The nanobody in this tutorial covers a patch on the HTH deoR-type domain-containing protein from the DPANN group. The patch combines one face of a helix, where polar side chains surround a leucine, with nearby loops that offer more hydrophobic groups.

Target sequence: MEYEEKLNERQQIALNYLSKHKKIKREEYAKMFKCSTKTAFNDLNDLVKKGVLNRMGKTGRYTYYTLKFNVQSNVQSNVQ

Starting nanobody: QVQLVESGGGLVRTGGSLRLSCAASGSRSRWYMLKWYRQAPGLQREWIATILTKKVIDYASSVEGRFTGSRENEETVYLYLNNLEPEDTAVYYCEVILLRTGQAYWGQGTQVTVSS

Modelled complex:
Amino acid sequence: MEYEEKLNERQQIALNYLSKHKKIKREEYAKMFKCSTKTAFNDLNDLVKKGVLNRMGKTGRYTYYTLKFNVQSNVQSNVQ
Amino acid sequence: QVQLVESGGGLVRTGGSLRLSCAASGSRSRWYMLKWYRQAPGLQREWIATILTKKVIDYASSVEGRFTGSRENEETVYLYLNNLEPEDTAVYYCEVILLRTGQAYWGQGTQVTVSS
């Protein structure tokens, strides 16, 4: 069983970001939290390993991450 | 399987305060996002807050500065409603979305009524 407290604060804020924005790239993550791209890679891929994100696109600069399941706010244009 | 129960609603005068709670059982400490919504009669449900861990990560602009959320423990989340106005009258719901499965769970809601 995984526990909530194993997600760091950056990862939790990123999940909220992804609930409002469809995708995030490693470089955007790094800018958002003022961390290295290695830290961003490790954080994002940990979320993939935990079954929370999908890694999408081709390798390199085309790689992006999405929530495994669509979890959008109902405040704005919730479609579908 | 998650079960959610909201409580703490009631009748209060304009300018008053209430504390709502969302008690979740059966979650088994899974990774999830908890959201507060409200629905006034005849209106669409309105998102008001998103809570991860112990902090509210985001508020709707209509409630920012007046409402404060917090997670007390793995099963209980509070929403403090301050400086209430008649326009805040609604049924307040919590929703839990499990991030690994996409399943969403809702409580039955708690009524908040703000009188002039």

Residues are numbered sequentially along each chain, without an antibody numbering scheme. At the start, the binder's CDR2 lies along the target's helix from Gln12 to Lys20, CDR3 meets target Lys50, Val52 and Val71, and CDR1 touches both regions. Every structure here is computed, and every statement about binding comes from a prediction, with nothing measured. Each variant is compared with the parent sequence, meaning the best design so far.

What does T50H+K55R+T101S do? In the binder's CDR2, Thr50 grazes target Asn16 and Lys55 has no steady partner, while Thr101 in CDR3 brushes target Phe69.

Prediction: Binding is essentially unchanged, and the parent sequence stays. His50 hydrogen-bonds to target Asn16, Arg55 forms a salt bridge with target Glu9, and Ser101 still brushes Phe69. Exposed polar pairs may gain little because they replace good contacts with water.

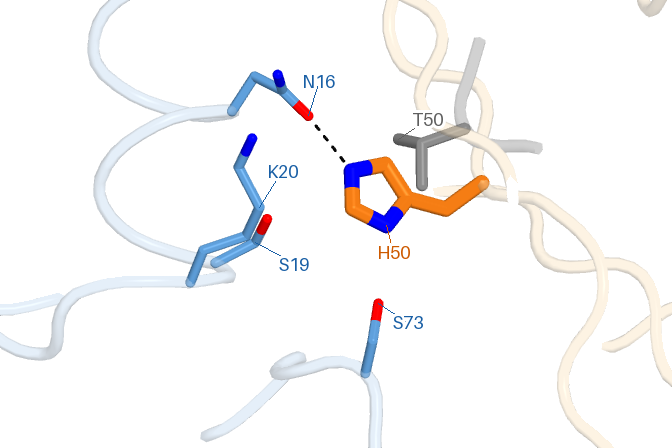
T50H near target Asn16, Ser19, Lys20 and Ser73, with the old side chain gray, the new one orange and target residues blue. Each close-up shows one of several predicted models, with close polar atoms joined by dashes; some don't hold up in repeat predictions, and the text doesn't count them.

How does R28W+K35T+I97G fare? In CDR1, Arg28 has no lasting contact and Lys35 skims target residues Val71 to Ser73. Ile97 in CDR3 rests against target Val71.

Prediction: The variant ranks worse, with no reliable pose. Glycine removes a hydrophobic contact and loosens the backbone, a plausible cause, though the other swaps may contribute.

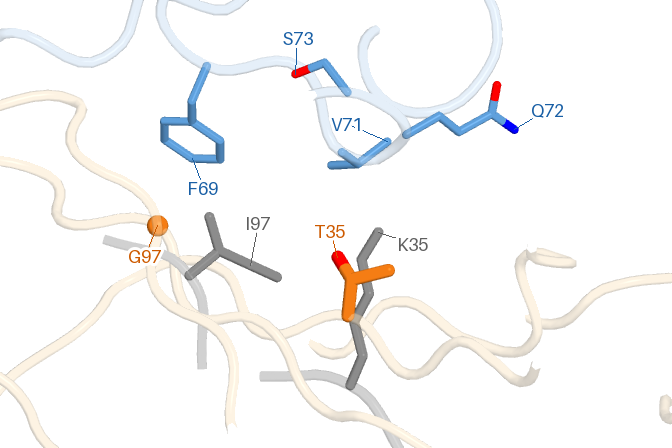
K35T and I97G with target Phe69, Val71, Gln72 and Ser73.

What follows from S29Y+R100E+T101W+G102N? Ser29 in CDR1 grazes target Tyr3. In CDR3, Arg100 hydrogen-bonds to the backbone of target Lys50, and Thr101 and Gly102 lightly touch target Phe69.

Prediction: Predicted binding is reduced, and the binder cannot be placed with confidence. Three swaps add bulk and one reverses a charge, so no single cause stands out.

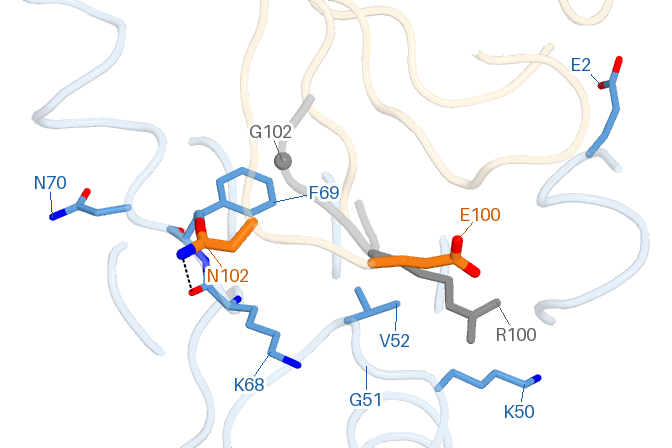
G102N and R100E near target Lys50, Gly51, Val52 and Phe69.

What about S29I+L52S+L99T? Ser29 sits at the edge by target Tyr3. Leu52 in CDR2 lies against target Gln12 and Leu15, and Leu99 in CDR3 against target Val52.

Prediction: This variant ranks far worse and has no trustworthy pose. Replacing both leucines with small polar residues probably strips hydrophobic packing from two parts of the patch at once.

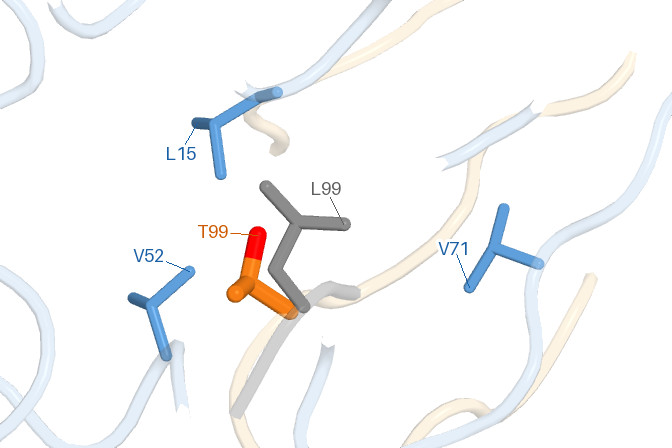
L99T, laid onto the earlier design's pose, with target Leu15, Val52 and Val71.

What does R100E do alone? The binder's Arg100 makes the hydrogen bond to the backbone of target Lys50.

Prediction: The swap reduces predicted binding and leaves the pose uncertain. Arginine can donate hydrogen bonds to a backbone carbonyl, whereas glutamate cannot and may be repelled by it. This swap could account for the earlier four-swap result.

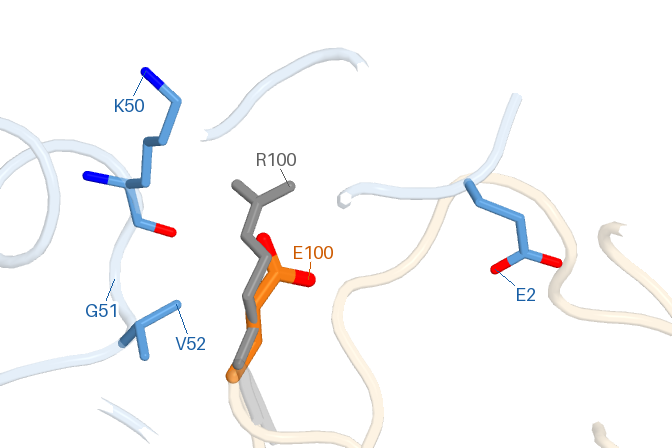
R100E with target Glu2, Lys50, Gly51 and Val52.

How does I57V compare? It removes one carbon from a CDR2 side chain that leans on target Asn16.

Prediction: Predicted binding is improved, and this becomes the parent sequence. Val57 has no steady contact, but binder Val56 now packs against target Asn16 and binder Asp58 against target Lys20. The loop may settle more comfortably, although both contacts also appeared in the first variant without benefit, so they do not fully explain the gain.

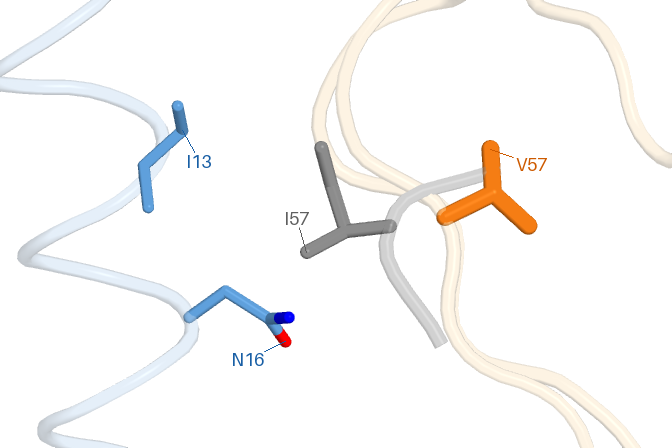
I57V with target Ile13 and Asn16.

What comes of R30G+T53F+V56D? Arg30 in CDR1 skims target Tyr3 and Glu4. In CDR2, Thr53 contacts target Gln12, and Val56 contacts target Ile13 and Asn16.

Prediction: The variant ranks better, and all three swaps are carried forward. Phe53 spreads over target Gln12, Leu15 and Asn16, with a backbone hydrogen bond to Asn16. Asp56 stays against Asn16 and forms a salt bridge with target Lys20, while Gly30 has no steady partner. The pose shifts, bringing binder Met33 to target Gln72 and binder Thr50 to target Ser73. A broad ring and a complementary charge both plausibly suit this helix.

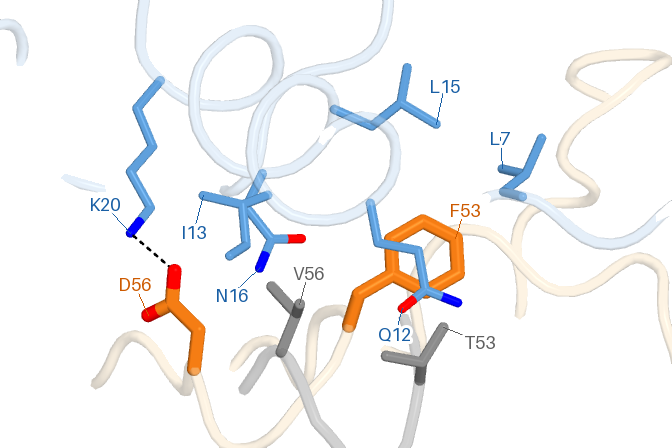
T53F and V56D with target Gln12, Ile13, Leu15, Asn16 and Lys20.

What is the effect of G102F? Gly102 in CDR3 makes only glancing contact with target Phe69.

Prediction: The ranking is far worse, and no dependable pose emerges. A nearby aromatic residue does not guarantee room for another ring. The loop may also need glycine's backbone freedom, which would fit the earlier variant carrying Asn102.

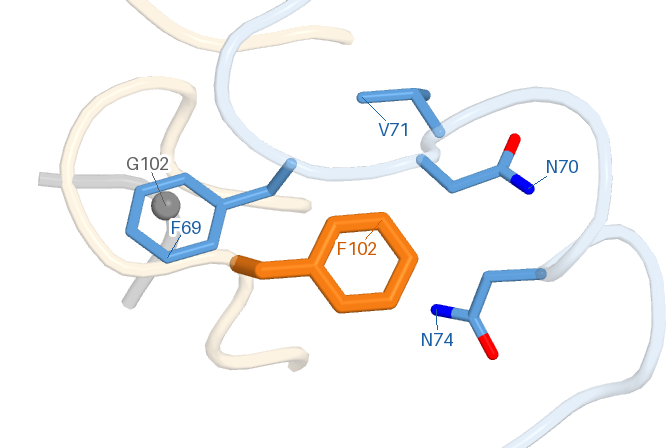
G102F with target Phe69, Asn70, Val71 and Asn74.

Where does D58Q+L99F+R100F land? Binder Asp58 has a salt bridge with target Lys20 and a hydrogen bond to target Ser73. Binder Leu99 packs against target Val52, and binder Arg100 now pairs with target Glu4.

Prediction: Predicted binding is greatly reduced, with no convincing placement. Both salt bridges lose a charged partner, and two adjacent rings may crowd CDR3. Their shares of the loss cannot be separated.

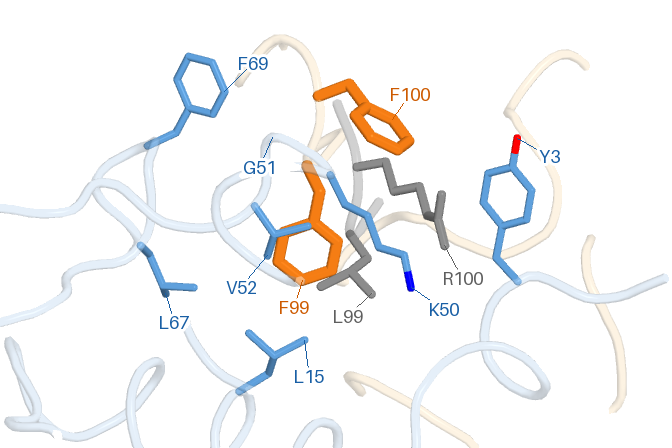
R100F and L99F near target Lys50, Gly51, Val52 and Phe69.

And S29A+M33F+D58E? In CDR1, Ser29 touches target Glu4 and Met33 lies along target Val71, Gln72 and Ser73. Asp58 in CDR2 engages target Lys20 and Ser73.

Prediction: These swaps improve predicted binding and enter the parent sequence. Phe33 spans target Leu15, Ser19 and Val71, likely joining helix and loop in one hydrophobic contact. Glu58 keeps the salt bridge and packs against Lys20 and Ser73, while Ala29 only grazes target Glu2. Binder Leu52 also reaches target Ser73, and binder Lys54 reaches target Gln12. No swap is tested alone, so the credit is shared.

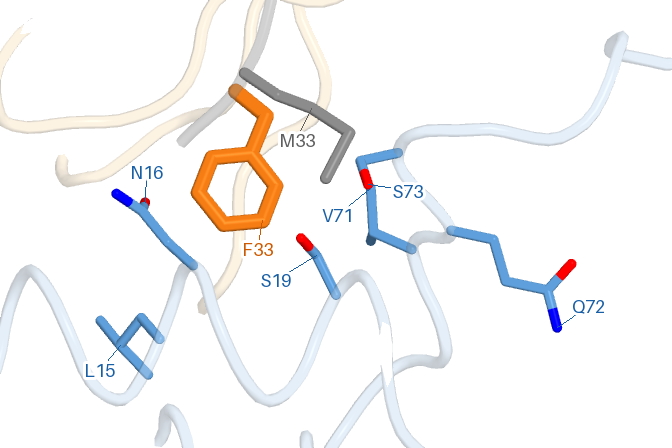
M33F with target Leu15, Ser19, Val71, Gln72 and Ser73.

What happens with L34A+K35H+L98V+A104S? Lys35 in CDR1 hydrogen-bonds to the backbone of target Gln72. Its neighbor Leu34 has no steady target contact, nor do Leu98 and Ala104 in CDR3.

Prediction: This set ranks better and is adopted. His35 hydrogen-bonds to the backbone of target Val71 and lies against target Ser73. That serine gains a hydrogen bond from framework Tyr37 and packing from framework Trp47, which leaves target Asn74, while binder Thr50 loses its hold on the serine. The shorter histidine may seat this loop more snugly on the framework. The other three swaps still make no steady contact but could act indirectly.

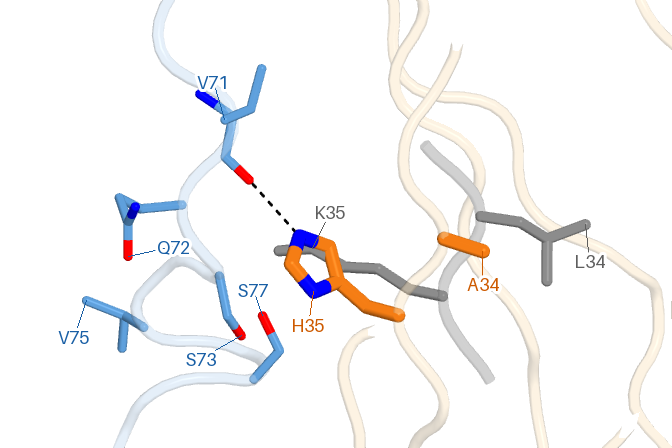
K35H and L34A near target Val71, Gln72 and Ser73.

How does R28K+F33Q+E58Q perform? Binder Arg28 has no regular partner, Phe33 covers target Leu15, Ser19 and Val71, and Glu58 rests against target Lys20.

Prediction: A large reduction in predicted binding follows. Gln33 hydrogen-bonds to Ser19 and keeps Val71 but gives up Leu15. Gln58 only skims Lys20, and Lys28 grazes target Glu2. The pose shifts, and binder His35 and Tyr37 lose their hydrogen bonds. One new polar contact apparently cannot make up for the missing ring and charge.

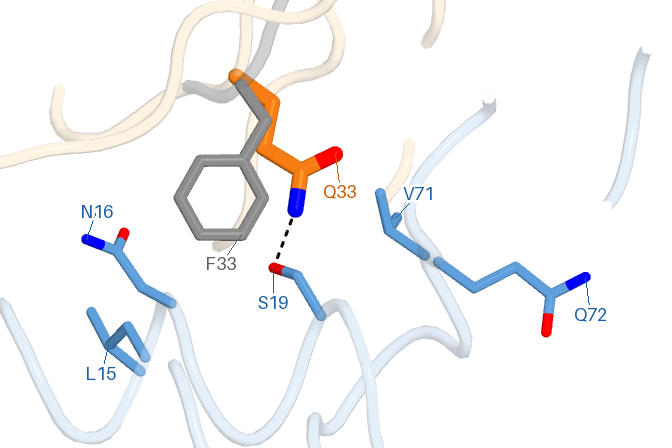
F33Q with target Leu15, Asn16, Ser19 and Val71.

What does F53T do by itself? It restores the starting residue where binder Phe53 covers target Gln12 and Leu15 and makes a backbone hydrogen bond to target Asn16.

Prediction: The variant ranks far worse, without a reliable pose. This isolates position 53 as important in the present design, probably because threonine is too small and polar to cover the same stretch of helix.

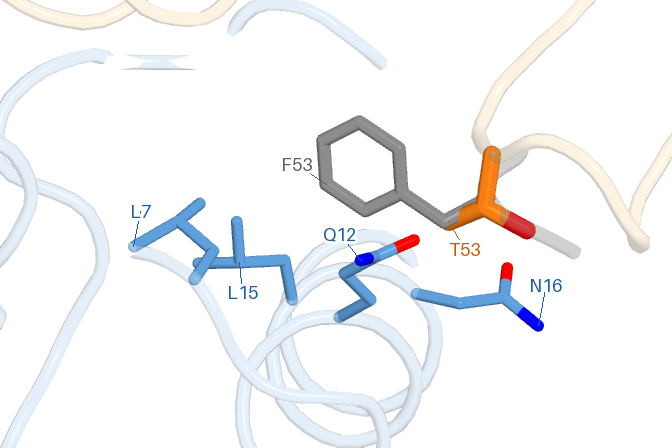
F53T with target Leu7, Gln12, Leu15 and Asn16.

What results from W31F+F33Y+E58K+L99A? Trp31 in CDR1 hydrogen-bonds to the backbone of target Glu5 and packs against target Glu5, Leu7, Lys50 and Val52. Binder Phe33 spans target Leu15, Ser19 and Val71, Glu58 meets target Lys20, and Leu99 touches target Val52 and Val71.

Prediction: Predicted binding is sharply reduced, and the placement is uncertain. Any of the swaps could contribute: Phe31 lacks tryptophan's hydrogen-bond donor, Tyr33 adds a hydroxyl to a packed site, Lys58 faces a like charge, and Ala99 offers little surface.

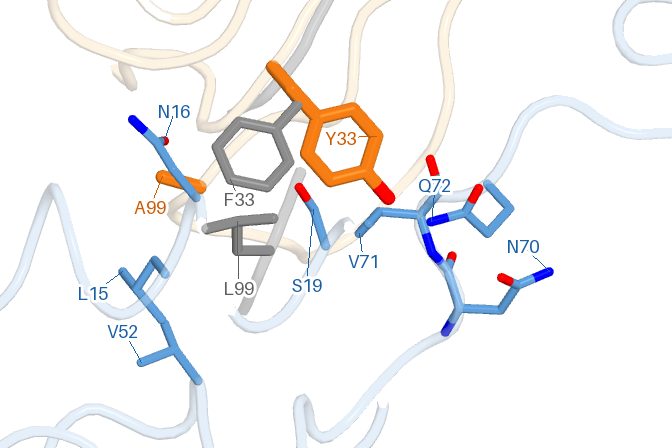
F33Y and L99A, laid onto the earlier design's pose, near target Leu15, Ser19, Val52 and Val71.

How about F53A+R100K+T101S? Binder Phe53 sits on target Gln12 and Leu15, its backbone bonded to target Asn16. Binder Arg100 hydrogen-bonds to the backbone of target Lys50 and touches target Gly51, while Thr101 brushes target Phe69.

Prediction: The combination ranks far worse. Ala53 keeps Gln12 and the backbone bond but loses Leu15. Lys100 loses its hydrogen bond and makes only faint contacts, and Ser101 behaves much like threonine. A backbone bond at 53 and a positive charge at 100 do not seem to be enough.

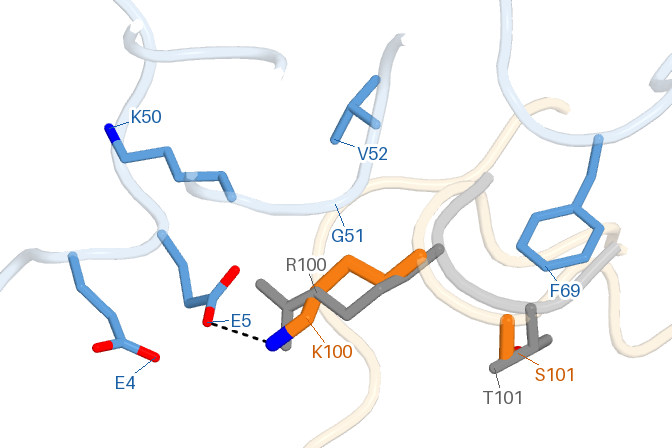
R100K and T101S with target Glu4, Lys50, Gly51, Val52 and Phe69.

What does L99W bring? Leu99 in CDR3 nestles against target Val52 and Val71.

Prediction: This single swap greatly reduces predicted binding. Trp99 keeps Val52 but trades Val71 for target Leu7 and Lys50, and the pose shifts. Binder Glu58 regains its salt bridge with target Lys20, yet binder Phe33 leaves target Leu15, and binder His35 and Tyr37 lose their hydrogen bonds. The large ring probably pushes the binder out of position.

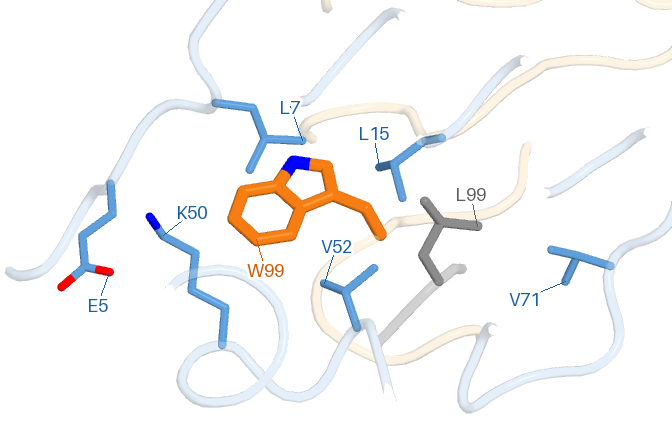
L99W with target Leu7, Lys50, Val52 and Val71.

How does R28S+L52F+F53L+T101P turn out? Binder Arg28 has no steady contact, Leu52 leans on target Asn16, Phe53 covers target Gln12 and Leu15, and Thr101 grazes target Phe69.

Prediction: It ranks far worse. Phe52 extends to target Ser19 and Lys20, and Leu53 keeps the same partners as phenylalanine. Ser28 skims target Glu2, and Pro101 leaves Phe69. Binder Asp56 loses target Asn16, while binder Glu58 forms its salt bridge. These contacts do not explain so large a drop, though proline may distort CDR3.

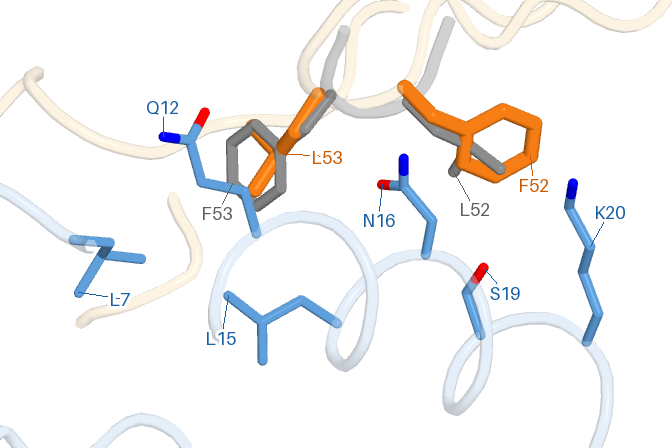
F53L and L52F with target Gln12, Leu15, Asn16, Ser19 and Lys20.

The best design overall carries I57V, R30G+T53F+V56D, S29A+M33F+D58E and L34A+K35H+L98V+A104S. It ranks far better than the starting nanobody, and its interface is predicted with confidence.

Final sequence: QVQLVESGGGLVRTGGSLRLSCAASGSRAGWYFAHWYRQAPGLQREWIATILFKKDVEYASSVEGRFTGSRENEETVYLYLNNLEPEDTAVYYCEVIVLRTGQSYWGQGTQVTVSS

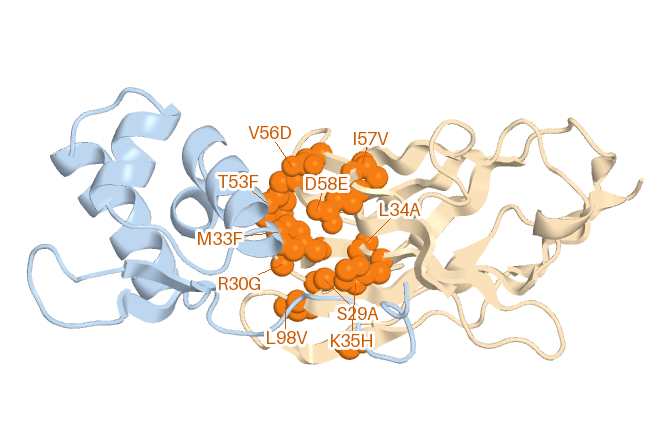
The whole final complex, with the target pale blue, the binder pale orange and side chains that differ from the start as orange spheres.

On this target, the predictions favor aromatic cover around Leu15, with binder Phe53 on the helix and binder Phe33 reaching across to target Val71. They favor acidic binder residues at 56 and 58, beside target Lys20. Binder Trp31, Ile97 and Leu99 supply hydrophobic contacts across target Leu7, Val52 and Val71, with leucine outranking every replacement tried at 99. Hydrogen bonds complete the interface, from binder Arg100 to the backbone of target Lys50, binder His35 to the backbone of target Val71, and binder Tyr37 to target Ser73.

Single swaps give the clearest warnings: the predictions disfavor threonine at binder position 53, tryptophan at 99, glutamate at 100 and phenylalanine at 102. The other preferences rest on modelled contacts and grouped swaps, so they are less certain. In these models, an extra polar contact is worth little if it comes at the cost of the central packing.